User: How can a helical minibinder grip the exposed strands and loops of a fibronectin type-III domain-containing protein from an unclassified Paenibacillus? The site mixes hydroxyl groups and charges, which are costly to pull out of water, with scattered greasy side chains.

Target: MSINSATTAAIALRWTTVTGATGYDLEIDGTVVAVSGVAYTKSGLAPNTEHTFRIRAKNASGAGAWSEIIAGMTQLTTPVLKGTSDRTNVILTWDAAMGASSYEIEADGQIVATVSDTTFIHSDLLPSSLHKYRIRAFNDQNTSAWSSVLSMRTLN

Starting binder: SRLRRLARQLKQDVKDYKRKIKILEELIRTKKKYVRKLKASGEHGKARIAQKTLRLMEKILRRRKRDYRRLKRYYRRVKRMARFHGDD

Predicted structure:
Amino acid sequence: MSINSATTAAIALRWTTVTGATGYDLEIDGTVVAVSGVAYTKSGLAPNTEHTFRIRAKNASGAGAWSEIIAGMTQLTTPVLKGTSDRTNVILTWDAAMGASSYEIEADGQIVATVSDTTFIHSDLLPSSLHKYRIRAFNDQNTSAWSSVLSMRTLN
Amino acid sequence: SRLRRLARQLKQDVKDYKRKIKILEELIRTKKKYVRKLKASGEHGKARIAQKTLRLMEKILRRRKRDYRRLKRYYRRVKRMARFHGDD
Repeated sequence: MSINSATTAAIALRWTTVTGATGYDLEIDGTVVAVSGVAYTKSGLAPNTEHTFRIRAKNASGAGAWSEIIAGMTQLTTPVLKGTSDRTNVILTWDAAMGASSYEIEADGQIVATVSDTTFIHSDLLPSSLHKYRIRAFNDQNTSAWSSVLSMRTLN
Repeated sequence: SRLRRLARQLKQDVKDYKRKIKILEELIRTKKKYVRKLKASGEHGKARIAQKTLRLMEKILRRRKRDYRRLKRYYRRVKRMARFHGDD
């Protein structure tokens, strides 16, 4: 059994068919769910949380042995950038992502800051210049997806 | 006329600056709330960093207001000139 993908709210699992199985028991964080196929997506999870999984095959005679436990983790929430600008500055803000220790800001294709705050002031810019920003959150264990690009233009 | 076109552009620029001041004022209010929340939760290191950022935001707001006043004076002067010279 392996983790196929994870979002901020869901973990998708997949496993190999066991010959003779009529179904499977999937244990998720200690709770057992019956599954008839070879894939399952657990949804409704909190972001940046760890979950444990194991699987066993079943047939008419009973259940086989449990697999080894595997762990999966939901993503950190991706921050959403907002901005305001003047002639020489762009001020970027975002809401704190639950569980994040830091944020990495990319400007114009380059990482320009790593901050623990929820604000970044991009200073000393040329007037009438265009800047493109992305942000992601991270901690010791996890990294969010990059945000969509925010385009900001400084004033004349 | 060149003066009337400039006056119309400056009028829009004045409105844009006023809006950007209003946005920054709201961001400052939100940042103050965030600093209080960090202090209440005992996250004093983060609160100190956020307080430093707040001071920079307030400095930028003062400069934005100064630039806005300068822009308004320039607009009024161009607008007056456009009336005095008519459509040239």

Advisor: Polar groups need partners to replace that water, while greasy ones need cover. The binder offers two helices for the job. Every structure and change in binding here is computed, not measured. Among the residues we discuss, those numbered up to 64 are the binder's, and those from 82 onward are the target's.

User: In helix 2, A50 grazes target D117 and L56 rests against I121. Is A50->S + L56->Q a help, a hindrance, or neither?

Advisor: A predicted help, so both mutations carry forward. S50 hydrogen-bonds to D117, while Q56 still lies against I121. Giving the carboxylate a hydroxyl partner may explain the gain, though neither mutation is tested alone.

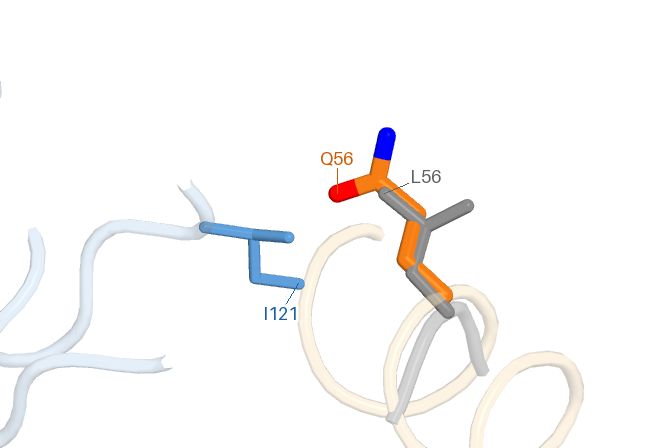
L56->Q beside target I121, with the old side chain gray, the new one orange and the target blue. Only one of the repeated predictions is pictured each time, with dashes for its possible hydrogen bonds; the discussion ignores those that don't recur across predictions.

User: In helix 1, T30 has no stable contact, while K31 forms a salt bridge with target D117 and hydrogen-bonds to T118 and T119. What is the expected outcome of T30->K + K31->Q?

Advisor: Probably much weaker binding. K30 sits near the like charge of target K82. Q31 hydrogen-bonds to D117 and T119 but cannot form a salt bridge, and binder K20 loses its bond to S85. Either mutation could be responsible.

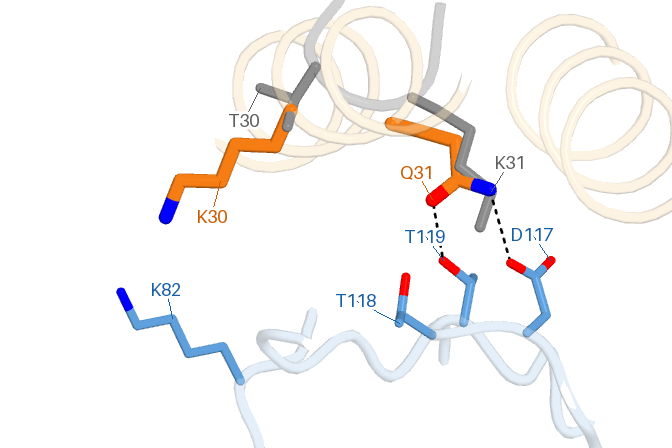
T30->K + K31->Q with target K82, D117, T118 and T119.

User: Helix 2's K46 brushes target A100, and S50 bonds to D117. Which way does binding move with K46->A + S50->D?

Advisor: Sharply downward in the prediction, with no reliable bound arrangement. D50 would probably repel D117, though losing K46 may also matter.

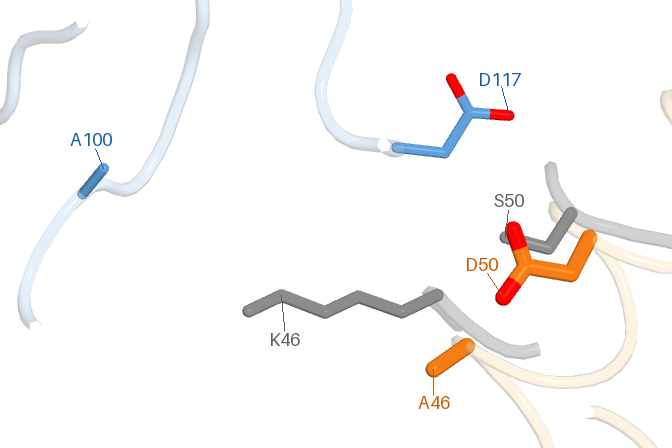
K46->A + S50->D with target A100 and D117.

User: If K31->Q alone replaced the lysine that pairs with target D117, would binding suffer?

Advisor: Yes, predicted binding suffers badly. Q31 hydrogen-bonds to D117 and T119, and binder M57 settles against T119, but the salt bridge and the T118 bond are gone. Neutral hydrogen bonds seem a poor substitute for the charge pair.

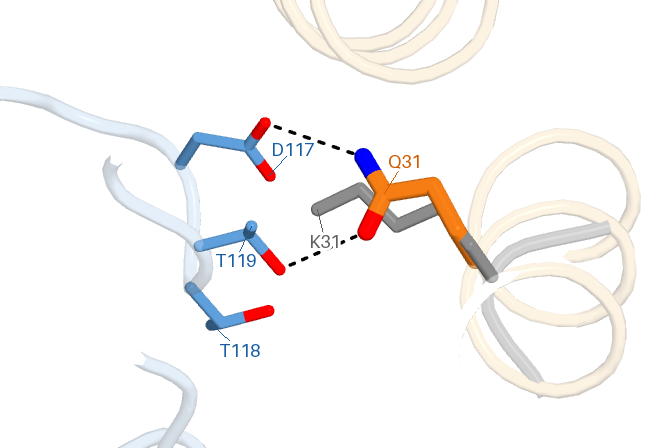
K31->Q with target D117, T118 and T119.

User: Q56 touches target I121, and its helix 2 neighbor I60 contacts I91 and I121. Is Q56->M + I60->K stronger or weaker than the best design so far?

Advisor: Far weaker, as modelled, and its placement is uncertain. A lysine between greasy isoleucines is the likelier cause, but methionine's share is unknown.

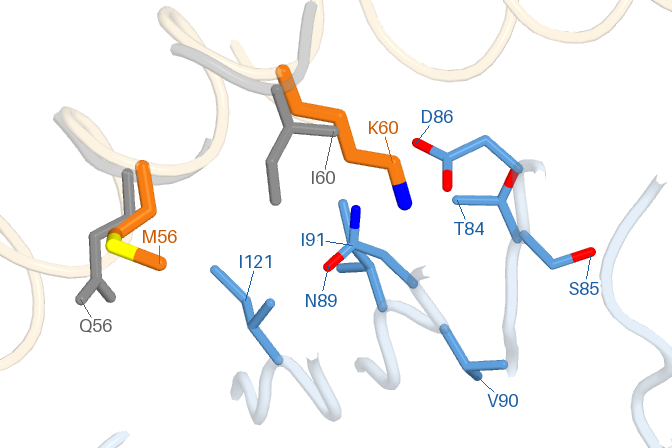
Q56->M + I60->K, laid onto the earlier design's pose, near target I91 and I121.

User: What is your verdict on T30->K alone, at that position without a stable contact?

Advisor: Neither help nor hindrance in the prediction, so it is not kept. K30 again approaches target K82, apparently at little cost. That points to K31->Q as the trouble in the earlier pair.

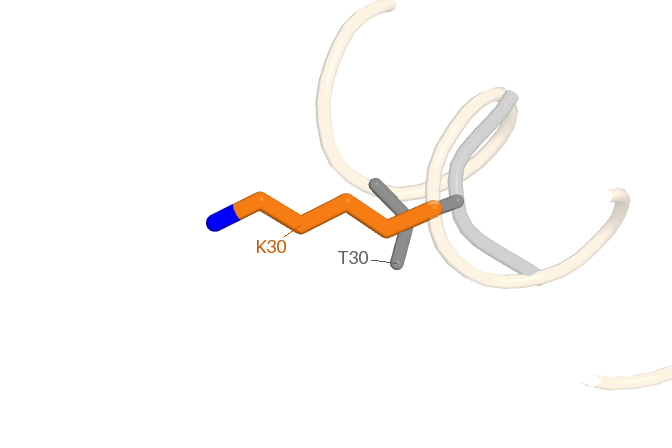
T30->K, with no target residue close enough to be drawn.

User: Helix 1's I23 leans on target T84. Helix 2's R64 hydrogen-bonds to T84 and the S85 backbone and forms a salt bridge with D86. What should I expect from I23->H + R64->K?

Advisor: Probably greatly diminished binding, with no dependable pose. Lysine keeps the charge but lacks arginine's broad hydrogen-bonding head, and histidine is more polar than isoleucine. Either could unsettle the contacts around T84.

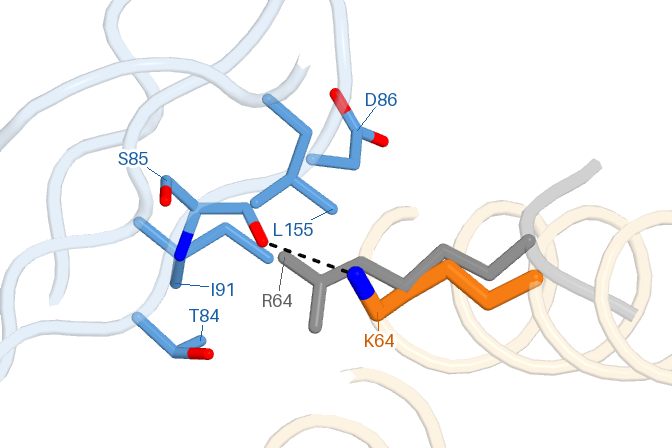
R64->K near target T84, S85 and D86.

User: Y17 in helix 1 covers target L155, and I49 in helix 2 lies against D117. In which direction does Y17->E + I49->N take binding?

Advisor: Steeply downward, by prediction, and no convincing complex emerges. Both mutations trade nonpolar bulk for smaller polar groups, so lost packing is plausible, but their effects cannot be separated.

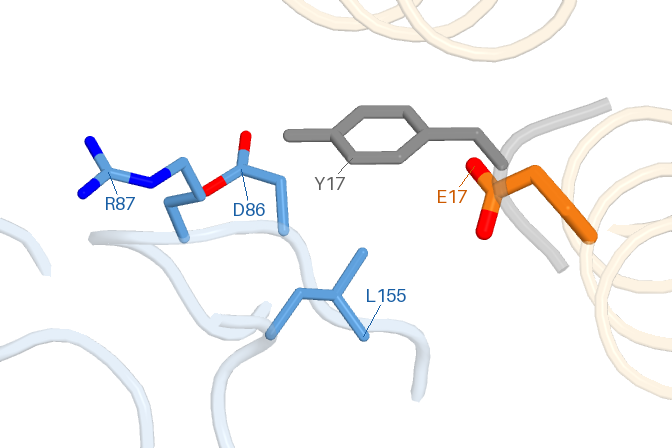
Y17->E with target D86, R87 and L155.

User: K31 pairs with target D117, and Y34, a turn along, rests on T118. Would binding suffer with K31->S + Y34->G?

Advisor: Yes, the predicted loss is large, and the pose is unresolved. Serine cannot supply the salt bridge, consistent with the glutamine result. Glycine also removes the ring and may loosen the helix.

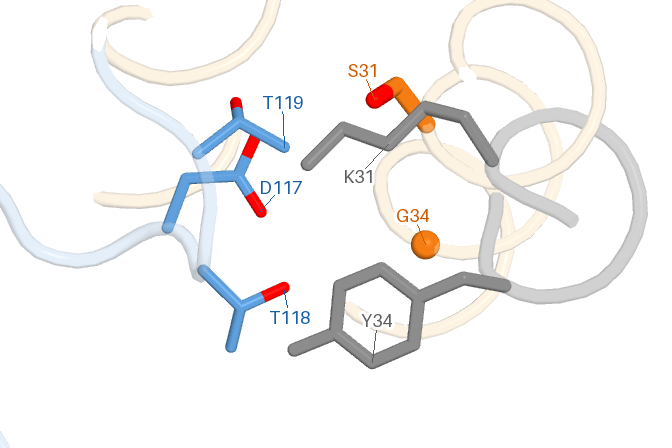
K31->S + Y34->G with target D117, T118 and T119.

User: In the best design so far, helix 2's R63 only skims target T88 and N89. Does R63->H make a stronger binder or a weaker one?

Advisor: Neither; predicted binding is about equivalent, and R63 stays. H63 makes no lasting contact, suggesting that this position contributes little.

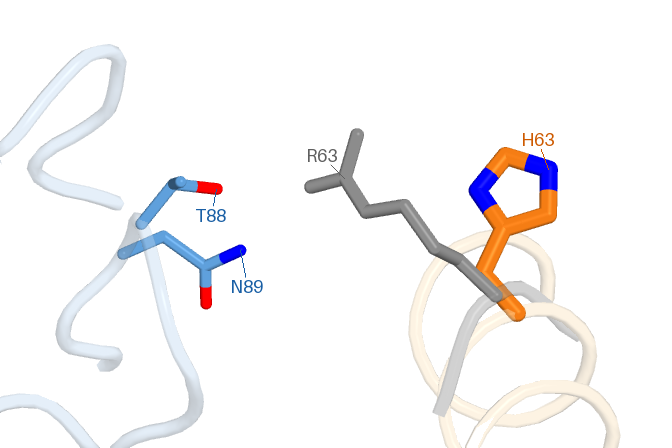
R63->H with target T88 and N89.

User: In helix 1, K20 hydrogen-bonds to target S85 and touches L155, while L24 sits against I91. Does K20->R + L24->N help or hinder?

Advisor: It is a major predicted hindrance, leaving no trustworthy pose. Asparagine may cover I91 poorly, or arginine may crowd the neighboring strand.

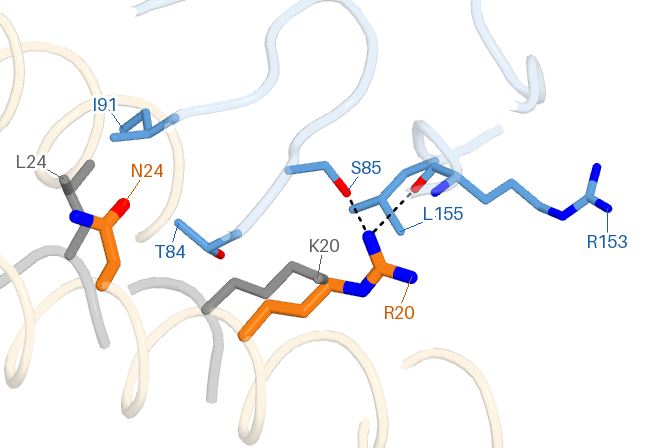
K20->R + L24->N near target T84, S85, I91 and L155.

User: Helix 2's M57 makes only glancing contact with target T119 and I121. What is the expected outcome of M57->N?

Advisor: Probably far poorer binding, with no settled placement. Such light contacts do not explain it. Methionine may support packing between the helices, and asparagine is a poor helix former.

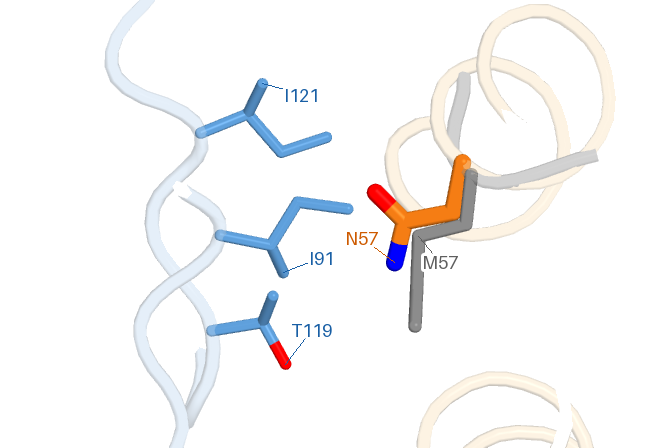
M57->N, laid onto the earlier design's pose, with target I91, T119 and I121.

User: Which way does binding go with K20->S, replacing the lysine that meets target S85 and L155?

Advisor: Upward: predicted binding improves, and the mutation carries forward. S20 hydrogen-bonds to the S85 backbone, and its own backbone bonds to T84. Binder D13 now bonds to and rests on N156, and Y17 reaches R87, although R64 loses its S85 backbone bond. A shorter side chain may let helix 1 settle more snugly.

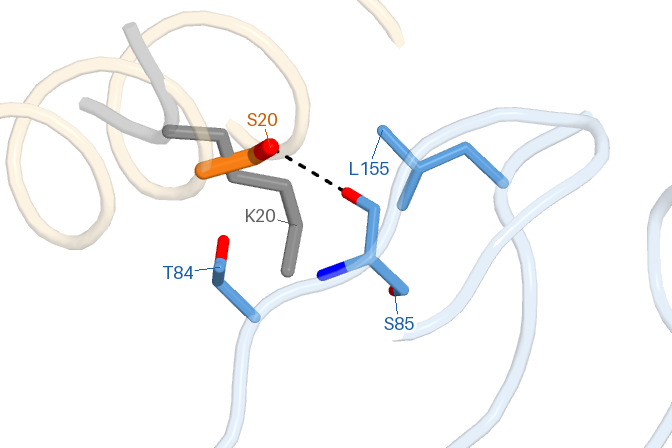
K20->S with target T84, S85 and L155.

User: S20 now bonds to target T84 and S85, and I49 still touches D117. Would S20->T + I49->V hurt binding?

Advisor: No, it is predicted to hold steady, and neither mutation is kept. T20 preserves serine's bonds and adds another to T84, while V49 stays against D117. These similar side chains seem to do much the same work.

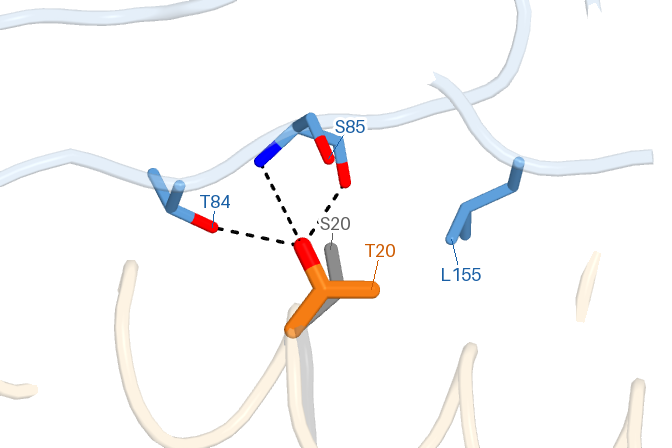
S20->T with target T84, S85 and L155.

User: Y17 lies against target R87 and L155, and I49 against D117. Is Y17->R + I49->V stronger or weaker than the best design so far?

Advisor: About equal in the prediction, so the design stands. R17 touches R87 despite their like charges and bonds to the N156 backbone, while V49 keeps its contact. Binder D16 moves against L155, and D13 stops packing against N156. The gains and losses may cancel.

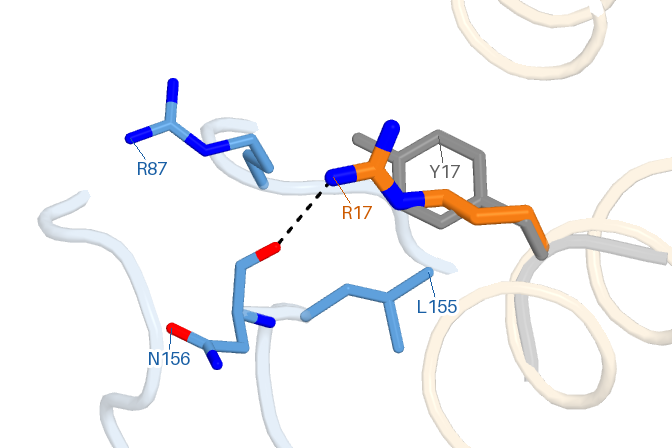
Y17->R with target R87, L155 and N156.

User: Helix 1's D16 just brushes target L155. What is your verdict on D16->R?

Advisor: No real predicted change, so D16 stays. R16 also just brushes L155, binder S20 gains a bond to T84, and D13 no longer nestles against N156. Charge seems to matter little at this edge.

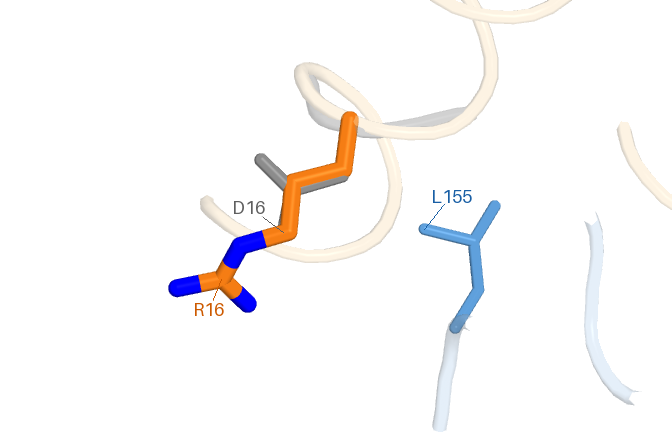
D16->R beside target L155.

User: Which design is best overall?

Advisor: The one carrying K20->S + A50->S + L56->Q. It is predicted to bind far better than the start, with a confidently modelled interface.

Final binder: SRLRRLARQLKQDVKDYKRSIKILEELIRTKKKYVRKLKASGEHGKARISQKTLRQMEKILRRRKRDYRRLKRYYRRVKRMARFHGDD

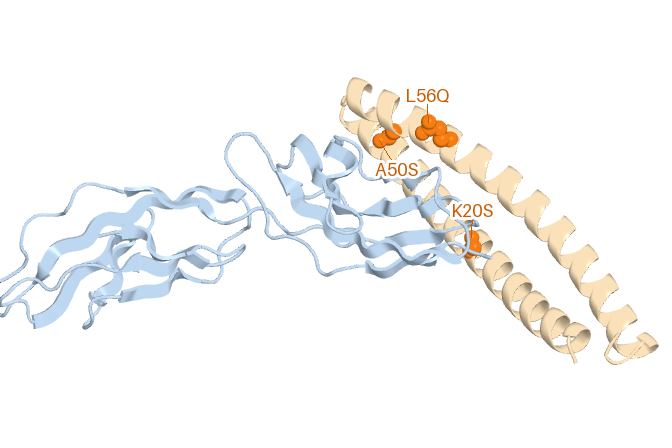
The final complex, with the target pale blue, the binder pale orange and side chains that differ from the start as orange spheres.

User: What does this target want from a binder?

Advisor: The predictions favor surrounding target D117 with a positive K31 and hydroxyls at binder positions 50 and 53. Along target T84 to D86, they favor a small hydroxyl side chain at 20, with R64 retained for hydrogen bonds and a salt bridge. Nonpolar I23, L24, L27 and I60 cover target T84, I91 and I121, while Y17 and Y34 pack at either end. Evidence for these packing residues and R64 comes only from paired mutations or modelled contacts.

Binder positions 16, 30 and 63 tolerate the substitutions tried. The clearest things to avoid are removing the charge at 31 and putting asparagine in place of M57. More tentatively, the predictions argue against an acid facing D117, or polar replacements for L24 and I60 over the target's isoleucines.